# Mutations in an antibody Fv directed at the thioredoxin domain of 5'-adenylylsulfate reductase 1

The binder covered a surface of helices and adjoining loops on the thioredoxin domain of chloroplastic 5'-adenylylsulfate reductase 1 from Arabidopsis thaliana. There, a hydrophobic patch of tryptophan, proline and phenylalanine lay beside a helical stretch bearing glutamates.

Target sequence: SAVADIFKSENLVTLSRQGIENLMKLENRKEPWIVVLYAPWCPFCQAMEASYDELADKLAGSGIKVAKFRADGDQKEFAKQELQLGSFPTILVFPKNSSRPIKYPSEKRDVESLTSFLNLVR

Starting binder: VH: QVQLVQSGAEVKKPGASVKVSCKASGYTFRLYIMHWVRQAPGQGLEWMGWIKPYNGRTNYAQKVQGRVTMTADTSTSTAYMDLRSLRSDDTAVYYCARLEQPTLRFVWGQGTTVTVSS VL: DIVMTQTPLSLSVTPGQPASISCKSSQSLVDDLGGTYLYWYLQKPGQPPQLLIYEVSKRASGVPDRFSGSGSGTDFTLKISRVEAEDVGIYYCMQISDRSTTFGQGTKVEIK

Structure prediction before any mutation:
């Protein structure tokens, strides 16, 4: 049967392809964004769901946007070519005042590790 | 240090139920998927299912679907596996196992022996 | 559920000699990006299983380089280049998917 979607926090922004393309064009954006490129069938994505939802809830109202972009199927080639997708999940940070994302380099996906990286690059 | 401490051994008759507990410490319980795996005497490992403690979602192996209920109590950091309508071939050591990132390796409990005999 | 079939089910090996274990899945384990969630575990007597190889060929931390994994699609192999006494136990392949986790039957490795 069809795989249910993941990352369900009300504080997450669900990005369309157009939405993430718009992020890549904005150079004077004041809000940093963190975006997970995911597939709901991927066990690594499944394993991080709780932590990423908690991150979104903790950062609500902070001025940091927490988002998800489903990058399998029809979006796979776009994500590989434009978003540095090599494996699921891939986590990108768009720092304030920058149109260029920074790929999160660690395989640690807990709230503390993600928050530390955000504080370093935001 | 991550620890998973399971409830003690159980002896049951066919048709009964068993509920095995798994108390977690050393990590934030709600954030990690908990798996249950069993091993019959002289046999290999058999996955039974998983639970996501933060939202209560479960996924059960087809072989035990309909007879198993997995639950989690985040206030006590304890996962439970309840297996009903026991048969003699349910005799096994039952393990809880926490899925660790990034390798998706298991951190295992000590095991709970369940013996089903008439 | 995806069925994992191991061969052989037992091996008796002279110390220092190689060993090879095969694992076959009932369907492809390759995802849309070429990732494959195939693992090898060793269960030593009286111990819970310990990870040797993740994602087909990646050695877990602390695992000696005499252990190697290979394969793709539905056919996977674990090789031990020189079996040592400490390598005795039951070896399992395992797959992880969003729907299930399944293990092979196990391969018991003994020293002659």
């Amino acid at each position: 049967s069809a795989v249910a979607d993941i990352f369900k926090s009300e504080n997450l922004v669900t990005l369309s392809r157009q939405g993430i393309e718009n992020l890549m064009k904005l150079e004077n954006r004041k809000e940093p964004w963190i975006v997970v490129l995911y597939a709901p069938w991927c066990p690594f994505c499944q394993a991080m769901e709780a932590s990423y939802d908690e991150l979104a809830d903790k950062l609500a109202g902070s001025g940091i946007k927490v988002a998800k972009f489903r990058a399998d199927g029809d979006q796979k080639e776009f994500a590989k070519q434009e978003l540095q997708l090599g494996s699921f999940p891939t986590i990108l940070v768009f720092p304030k005042n920058s149109s260029r994302p920074i790929k999160y380099p660690s395989e640690k996906r807990d709230v503390e590790s993600l928050t530390s990286f955000l504080n370093l690059v935001r | 240090q991550v620890q998973l401490v399971q409830s003690g051994a159980e002896v049951k008759k066919p048709g009964a139920s068993v509920k095995v507990s798994c108390k977690a410490s050393g990590y934030t319980f709600r954030l990690y998927i908990m798996h249950w795996v069993r091993q019959a005497p002289g046999q290999g490992l058999e996955w039974m299912g998983w639970i996501k403690p933060y939202n209560g979602r479960t996924n059960y192996a087809q072989k035990v679907q309909g007879r198993v209920t997995m639950t989690a109590d985040t206030s006590t950091s304890t996962a439970y596996m309840d297996l009903r309508s026991l048969r003699s071939d349910d005799t096994a050591v039952y393990y809880c196992a926490r899925l660790e990132q990034p390798t998706l390796r298991f951190v295992w409990g000590q095991g709970t022996t369940v013996t089903v005999s008439s | 559920d995806i069925v994992m079939t191991q061969t052989p089910l037992s091996l008796s090996v002279t110390p220092g000699q190689p060993a090879s274990i095969s694992c076959k899945s009932s369907q492809s384990l390759v995802d849309d990006l070429g990732g494959t969630y195939l693992y090898w575990y060793l269960q030593k007597p009286g111990q819970p299983p310990q990870l040797l190889i993740y994602e087909v060929s990646k050695r877990a931390s602390g695992v000696p380089d005499r252990f190697s994994g290979s394969g793709s699609g539905t056919d996977f192999t674990l090789k031990i280049s020189r079996v040592e006494a400490e390598d005795v136990g039951i070896y399992y392949c395992m797959q992880i998917s969003d729907r299930s986790t399944t293990f092979g039957q196990g391969t018991k490795v003994e020293i002659k």

All structures and binding outcomes were predicted, and none were measured. Residues are numbered sequentially along each chain, and those of the binder are marked VH or VL.

## Trial 1: VH R to K at position 57, VH T to Y at position 103, VL Y to F at position 39

In the starting design, VH R57 grazed target D5, while VH T103 and VL Y39 grazed target F44. Together, the mutations made the binder's predicted binding far better, and this variant became the incumbent.

VH K57 and VL F39 made no lasting contact, and VH Y103 lightly touched target F44 and E107. VH Q101 left target A47 and formed hydrogen bonds to S51 and the D110 backbone, while VH K52 lost its hydrogen bond to target Q46. These contacts did not readily explain so large a gain, and no mutation could be credited individually.

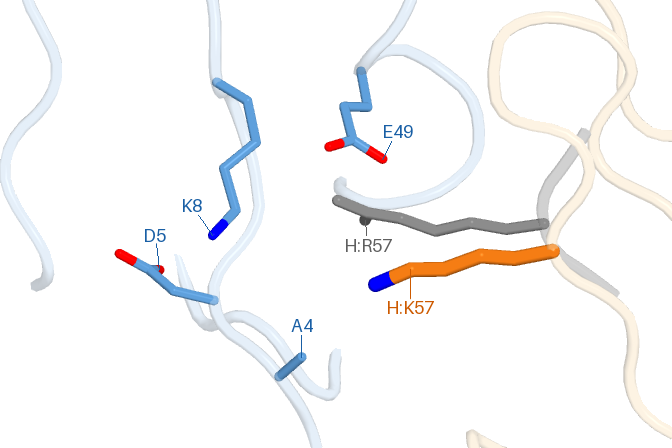
VH R (gray) to K (orange) at position 57, with target A4, D5, K8 and E49 in blue. Throughout, dashed lines are the polar contacts of just the one model drawn; the text counts only contacts that most of the models share.

## Trial 2: VH Q to S at position 101

VH Q101 lay against target M48 and D110 and hydrogen-bonded to S51 and the D110 backbone. With serine, the modelled complex seemed about as tightly bound, and the incumbent stayed.

VH S101 rested on target A47. VL Y37 gained contact with target W41 and C42, and VL F39 with target F44, while the VH R30 salt bridge to target E54 and the VL D32 contact with target W41 disappeared. The glutamine's hydrogen bonds were apparently dispensable, or their loss was offset.

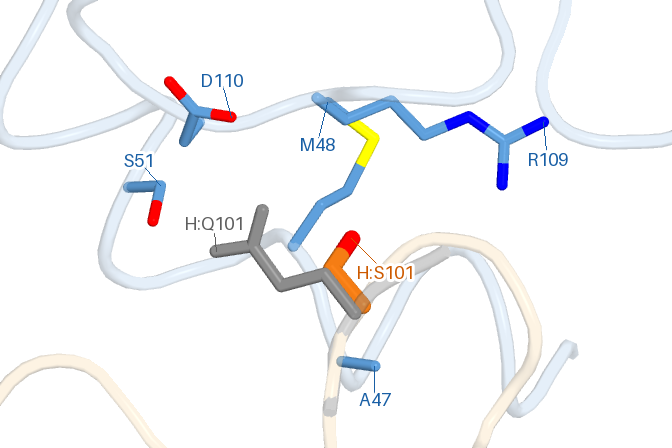
VH Q to S at position 101, with target A47, M48, S51 and D110.

## Trial 3: VL E to F at position 55

VL E55 sat against target F44. Phenylalanine here greatly worsened predicted binding and was not kept.

The complex could not be modelled reliably, so no contacts explained the loss. An aromatic neighbor might seem to suit target F44, but the site may have lacked room for a ring or required a polar group.

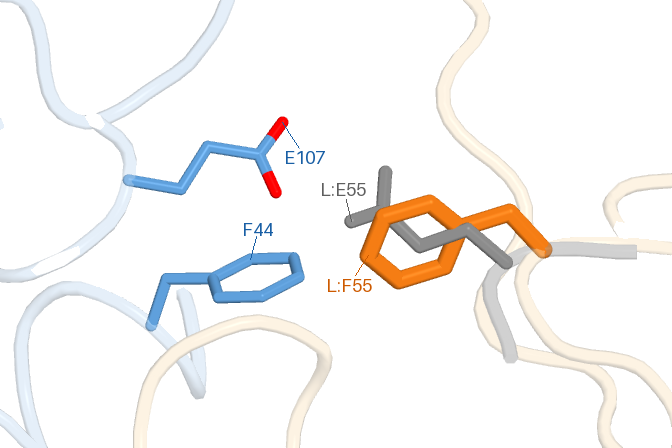
VL E to F at position 55, with target F44 and E107.

## Trial 4: VH Y to T at position 103, VL D to Y at position 98

VH Y103 brushed target F44 and E107, and VL D98 lay against target W41. Computationally, the double mutant bound comparably to the incumbent, which was retained.

VL Y98 reached target V3 as well as W41, whereas VH T103 only grazed target F44. VH Q101 moved its backbone hydrogen bond from target D110 to A47. A gain at one position may have cancelled a loss at the other, or both mutations may have been neutral.

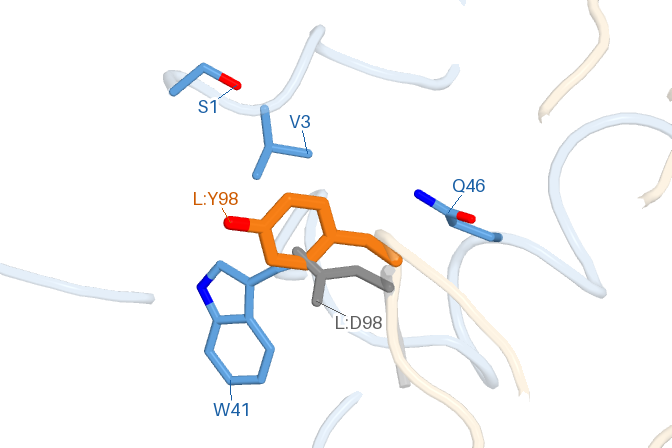
VL D to Y at position 98, with target V3 and W41.

## Trial 5: VH K to N at position 52, VL T to N at position 36

VH K52 formed a salt bridge with target E49, and VL T36 had no consistent target contact. The variant behaved in prediction as a severely compromised binder and was dropped.

VH N52 only skimmed target E49 and A50, and VL N36 remained without a stable partner. VH Y54 shifted from target E49 to D53 and D57, and VH Q101 lost its hydrogen bond to target S51. Removal of the charge pair was the likeliest cause, although the VL mutation may have contributed.

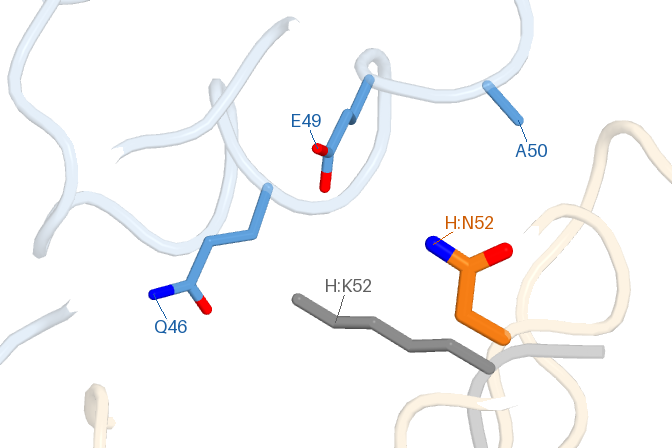
VH K to N at position 52, with target Q46, E49 and A50.

## Trial 6: VH K to T at position 52

This mutation alone replaced the lysine that paired with target E49. With threonine, the binder was predicted to bind far less tightly, and the incumbent stood.

No dependable binding geometry emerged. Together with the preceding trial, the result suggested that a short, neutral side chain could not replace a long, positive one opposite this glutamate.

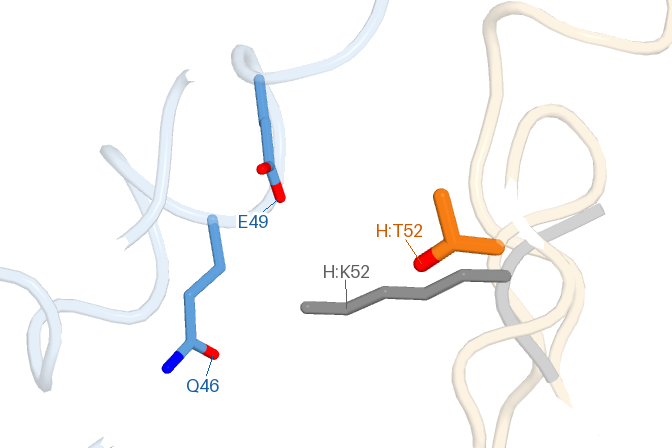
VH K to T at position 52, with target Q46 and E49.

## Trial 7: VH R to T at position 30, VH Q to F at position 101, VL D to H at position 98

VH R30 formed a salt bridge with target E54, VH Q101 hydrogen-bonded to target S51 and D110, and VL D98 contacted target W41. The mutations made computed binding far worse and were discarded.

The binder's placement was uncertain. Lost charge pairing or added bulk at VH position 101 could have been responsible, but the effects were not separable.

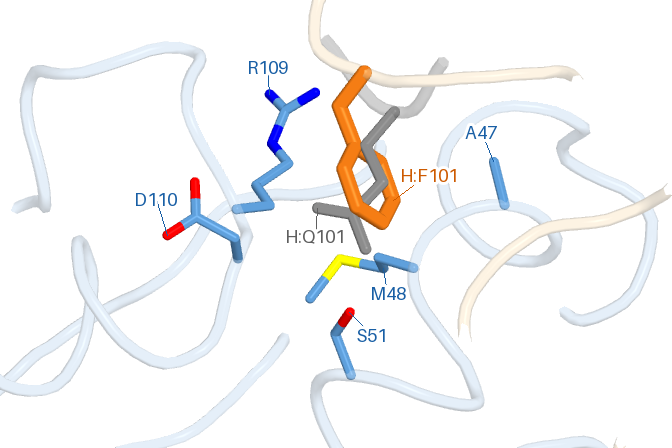
VH Q to F at position 101, with target A47, M48, S51 and D110.

## Trial 8: VH L to Y at position 31, VH Q to E at position 101

VH L31 rested on target A50 and E54, and VH Q101 engaged target M48, S51 and D110. With both replaced, the predicted complex seemed much more loosely bound, and neither mutation was kept.

The model gave no trustworthy contacts. The new glutamate may have been repelled by target D110, or the tyrosine may have crowded the helix.

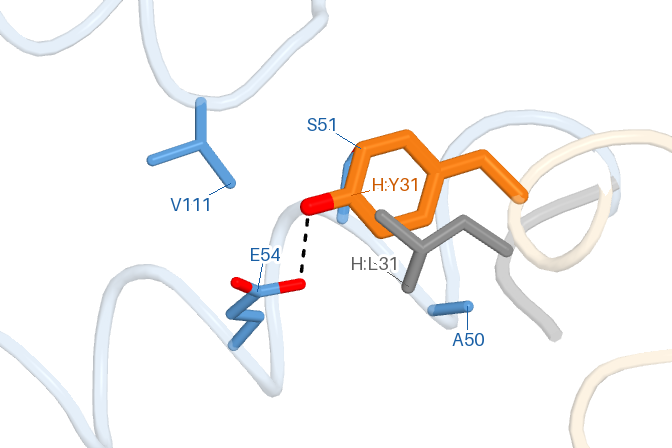
VH L to Y at position 31, with target A50, S51, E54 and V111.

## Trial 9: VH Q to R at position 101

Here only VH Q101, the partner of target M48, S51 and D110, was replaced. Arginine sharply worsened predicted binding, leaving the incumbent in place.

VH R101 contacted target A47 and M48 and hydrogen-bonded to S51 and the A47 backbone, but formed no salt bridge with D110. VL R99 gained a hydrogen bond to target S1, and VH P102 lost its packing against target E107. The contacts did not fully explain the loss, though the longer, charged side chain may have disturbed the loop.

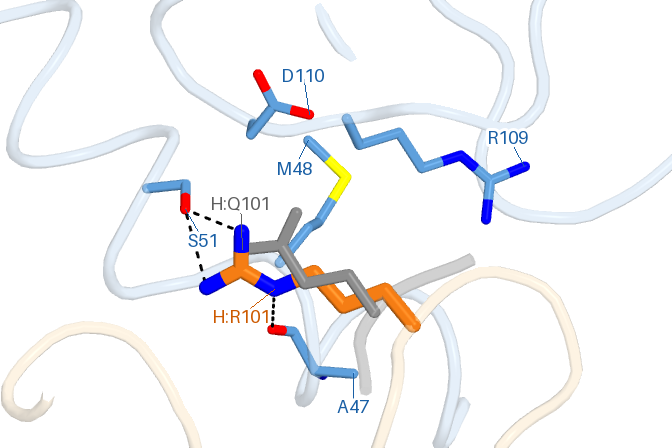
VH Q to R at position 101, with target A47, M48, S51 and D110.

## Trial 10: VH R to T at position 30, VH K to R at position 52, VH Q to F at position 101

VH R30 and VH K52 paired with target E54 and E49, respectively, and VH Q101 hydrogen-bonded to target S51 and D110. Computationally, the variant bound very unfavorably compared with the incumbent and was set aside.

Its binding geometry was unresolved. Because it shared the mutations at VH positions 30 and 101 with trial 7, it did not establish whether arginine could serve at VH position 52.

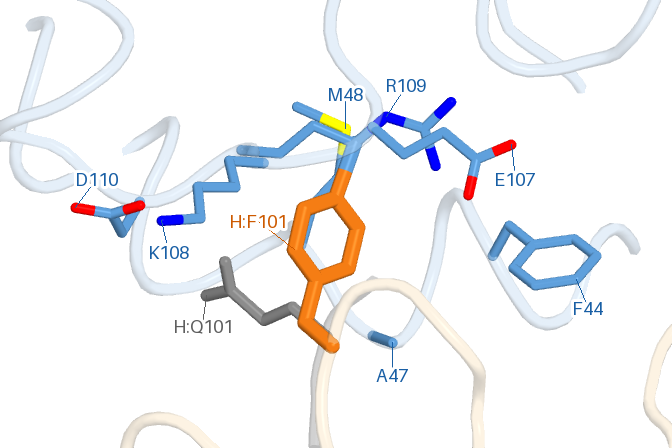
VH Q to F at position 101, with target F44, A47, M48 and D110.

## Trial 11: VH Y to T at position 54

VH Y54 lay across target E49 and A50 and hydrogen-bonded to E49. The threonine variant behaved as a much weaker binder in prediction and was not adopted.

VH T54 kept only the contact with target A50. In the other chain, VL Y54 gained packing and a hydrogen bond with target E107, while VL D32 lost its packing against target W41. Threonine's hydroxyl probably could not reach target E49 as the tyrosine's had.

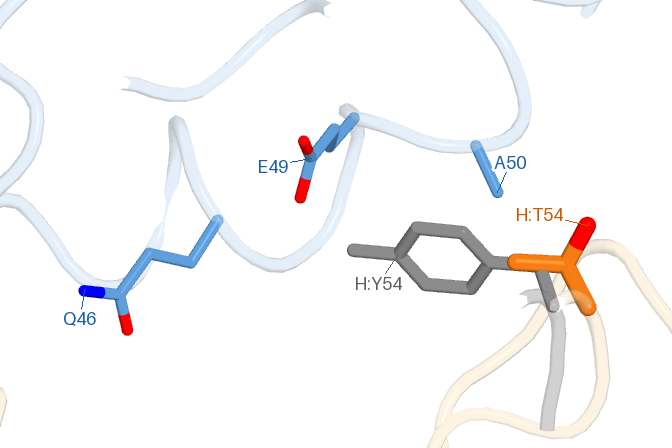
VH Y to T at position 54, with target Q46, E49 and A50.

## Trial 12: VL Y to L at position 37

VL Y37 covered target P43 and F44. With leucine, the modelled binder appeared to bind far less tightly, and the incumbent remained.

The new interface could not be assigned with confidence. Aromatic rings stack well against proline and phenylalanine, so hydrophobicity alone was probably insufficient.

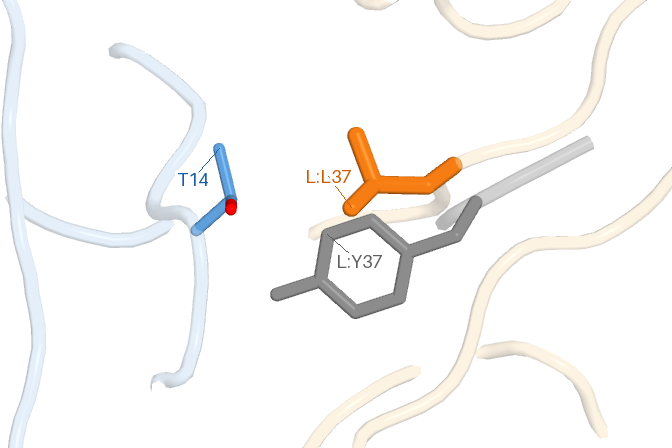
VL Y to L at position 37, with the old binder laid onto the new pose and target T14 drawn.

## Trial 13: VH K to R at position 57, VL D to Y at position 98

VH K57 had no persistent target contact, and VL D98 lay against target W41. The mutations made predicted binding better, and both passed into the new incumbent.

The restored VH R57 grazed target A4, VL Y98 spanned target V3 and W41, and VH K52 regained its hydrogen bond to target Q46. Broader hydrophobic contact by the tyrosine was a plausible cause if removing VH Y103 had offset it in trial 4, but neither trial isolated it.

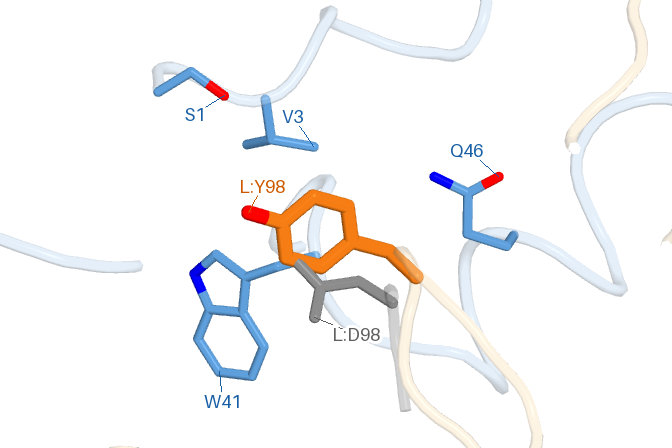
VL D to Y at position 98, with target S1, V3, W41 and Q46.

## Trial 14: VH P to A at position 102

In the new incumbent, VH P102 made only glancing contact with target E107. With alanine, the predicted complex seemed more tightly bound, and the mutation was kept.

VH A102 settled against target E107, although VL D32 came close to the similarly charged target D72. Removing proline's backbone constraint may have let CDR-H3 fit the surface more closely.

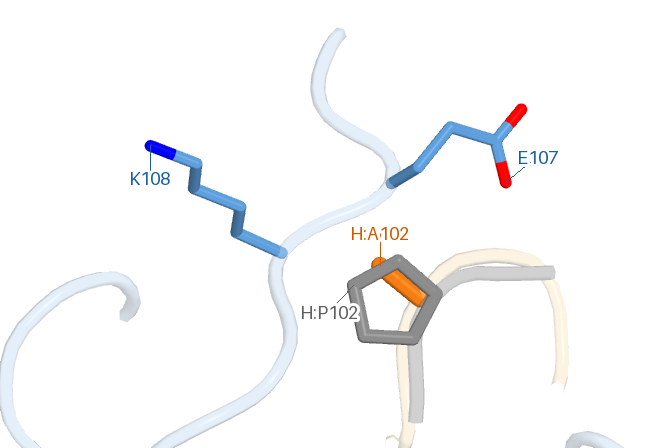
VH P to A at position 102, with target E107 and K108.

## The resulting design and the target's preferences

The trial 14 variant was the best overall, with far better predicted binding than the start. It carried VH P to A at position 102, VH T to Y at position 103, VL Y to F at position 39 and VL D to Y at position 98.

Final binder: VH: QVQLVQSGAEVKKPGASVKVSCKASGYTFRLYIMHWVRQAPGQGLEWMGWIKPYNGRTNYAQKVQGRVTMTADTSTSTAYMDLRSLRSDDTAVYYCARLEQAYLRFVWGQGTTVTVSS VL: DIVMTQTPLSLSVTPGQPASISCKSSQSLVDDLGGTYLFWYLQKPGQPPQLLIYEVSKRASGVPDRFSGSGSGTDFTLKISRVEAEDVGIYYCMQISYRSTTFGQGTKVEIK

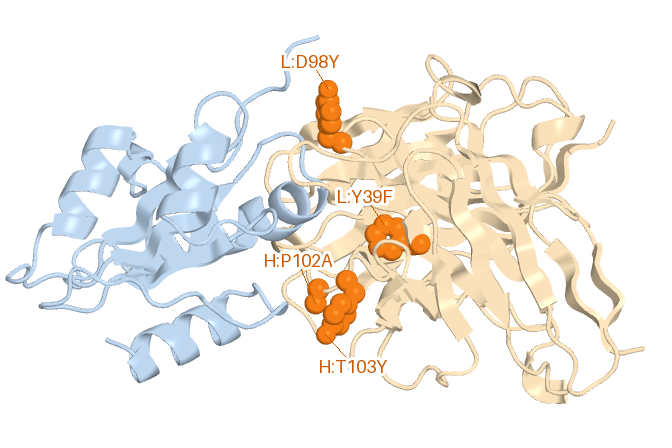
The whole final complex, with the target in pale blue, the binder in pale orange and side chains that differ from the start as orange spheres.

The predictions favored an aromatic ring at VL position 37 against target P43 and F44, and both a positive lysine at VH position 52 and a hydrogen-bonding tyrosine at VH position 54 against target E49. Beside target E107, they preferred alanine to proline at VH position 102. Tyrosines at VH position 103 and VL position 98 were supported only in combination with other mutations. VH L104, VL L33 and VL I96 supplied further packing but were never varied.

At VH position 101, the predictions favored a neutral polar residue of modest size, glutamine or serine. They disfavored arginine there, as well as the combinations containing phenylalanine or glutamate. They also argued against shortening the side chains that met target E49, replacing the VL Y37 ring with leucine, or exchanging VL E55 for phenylalanine.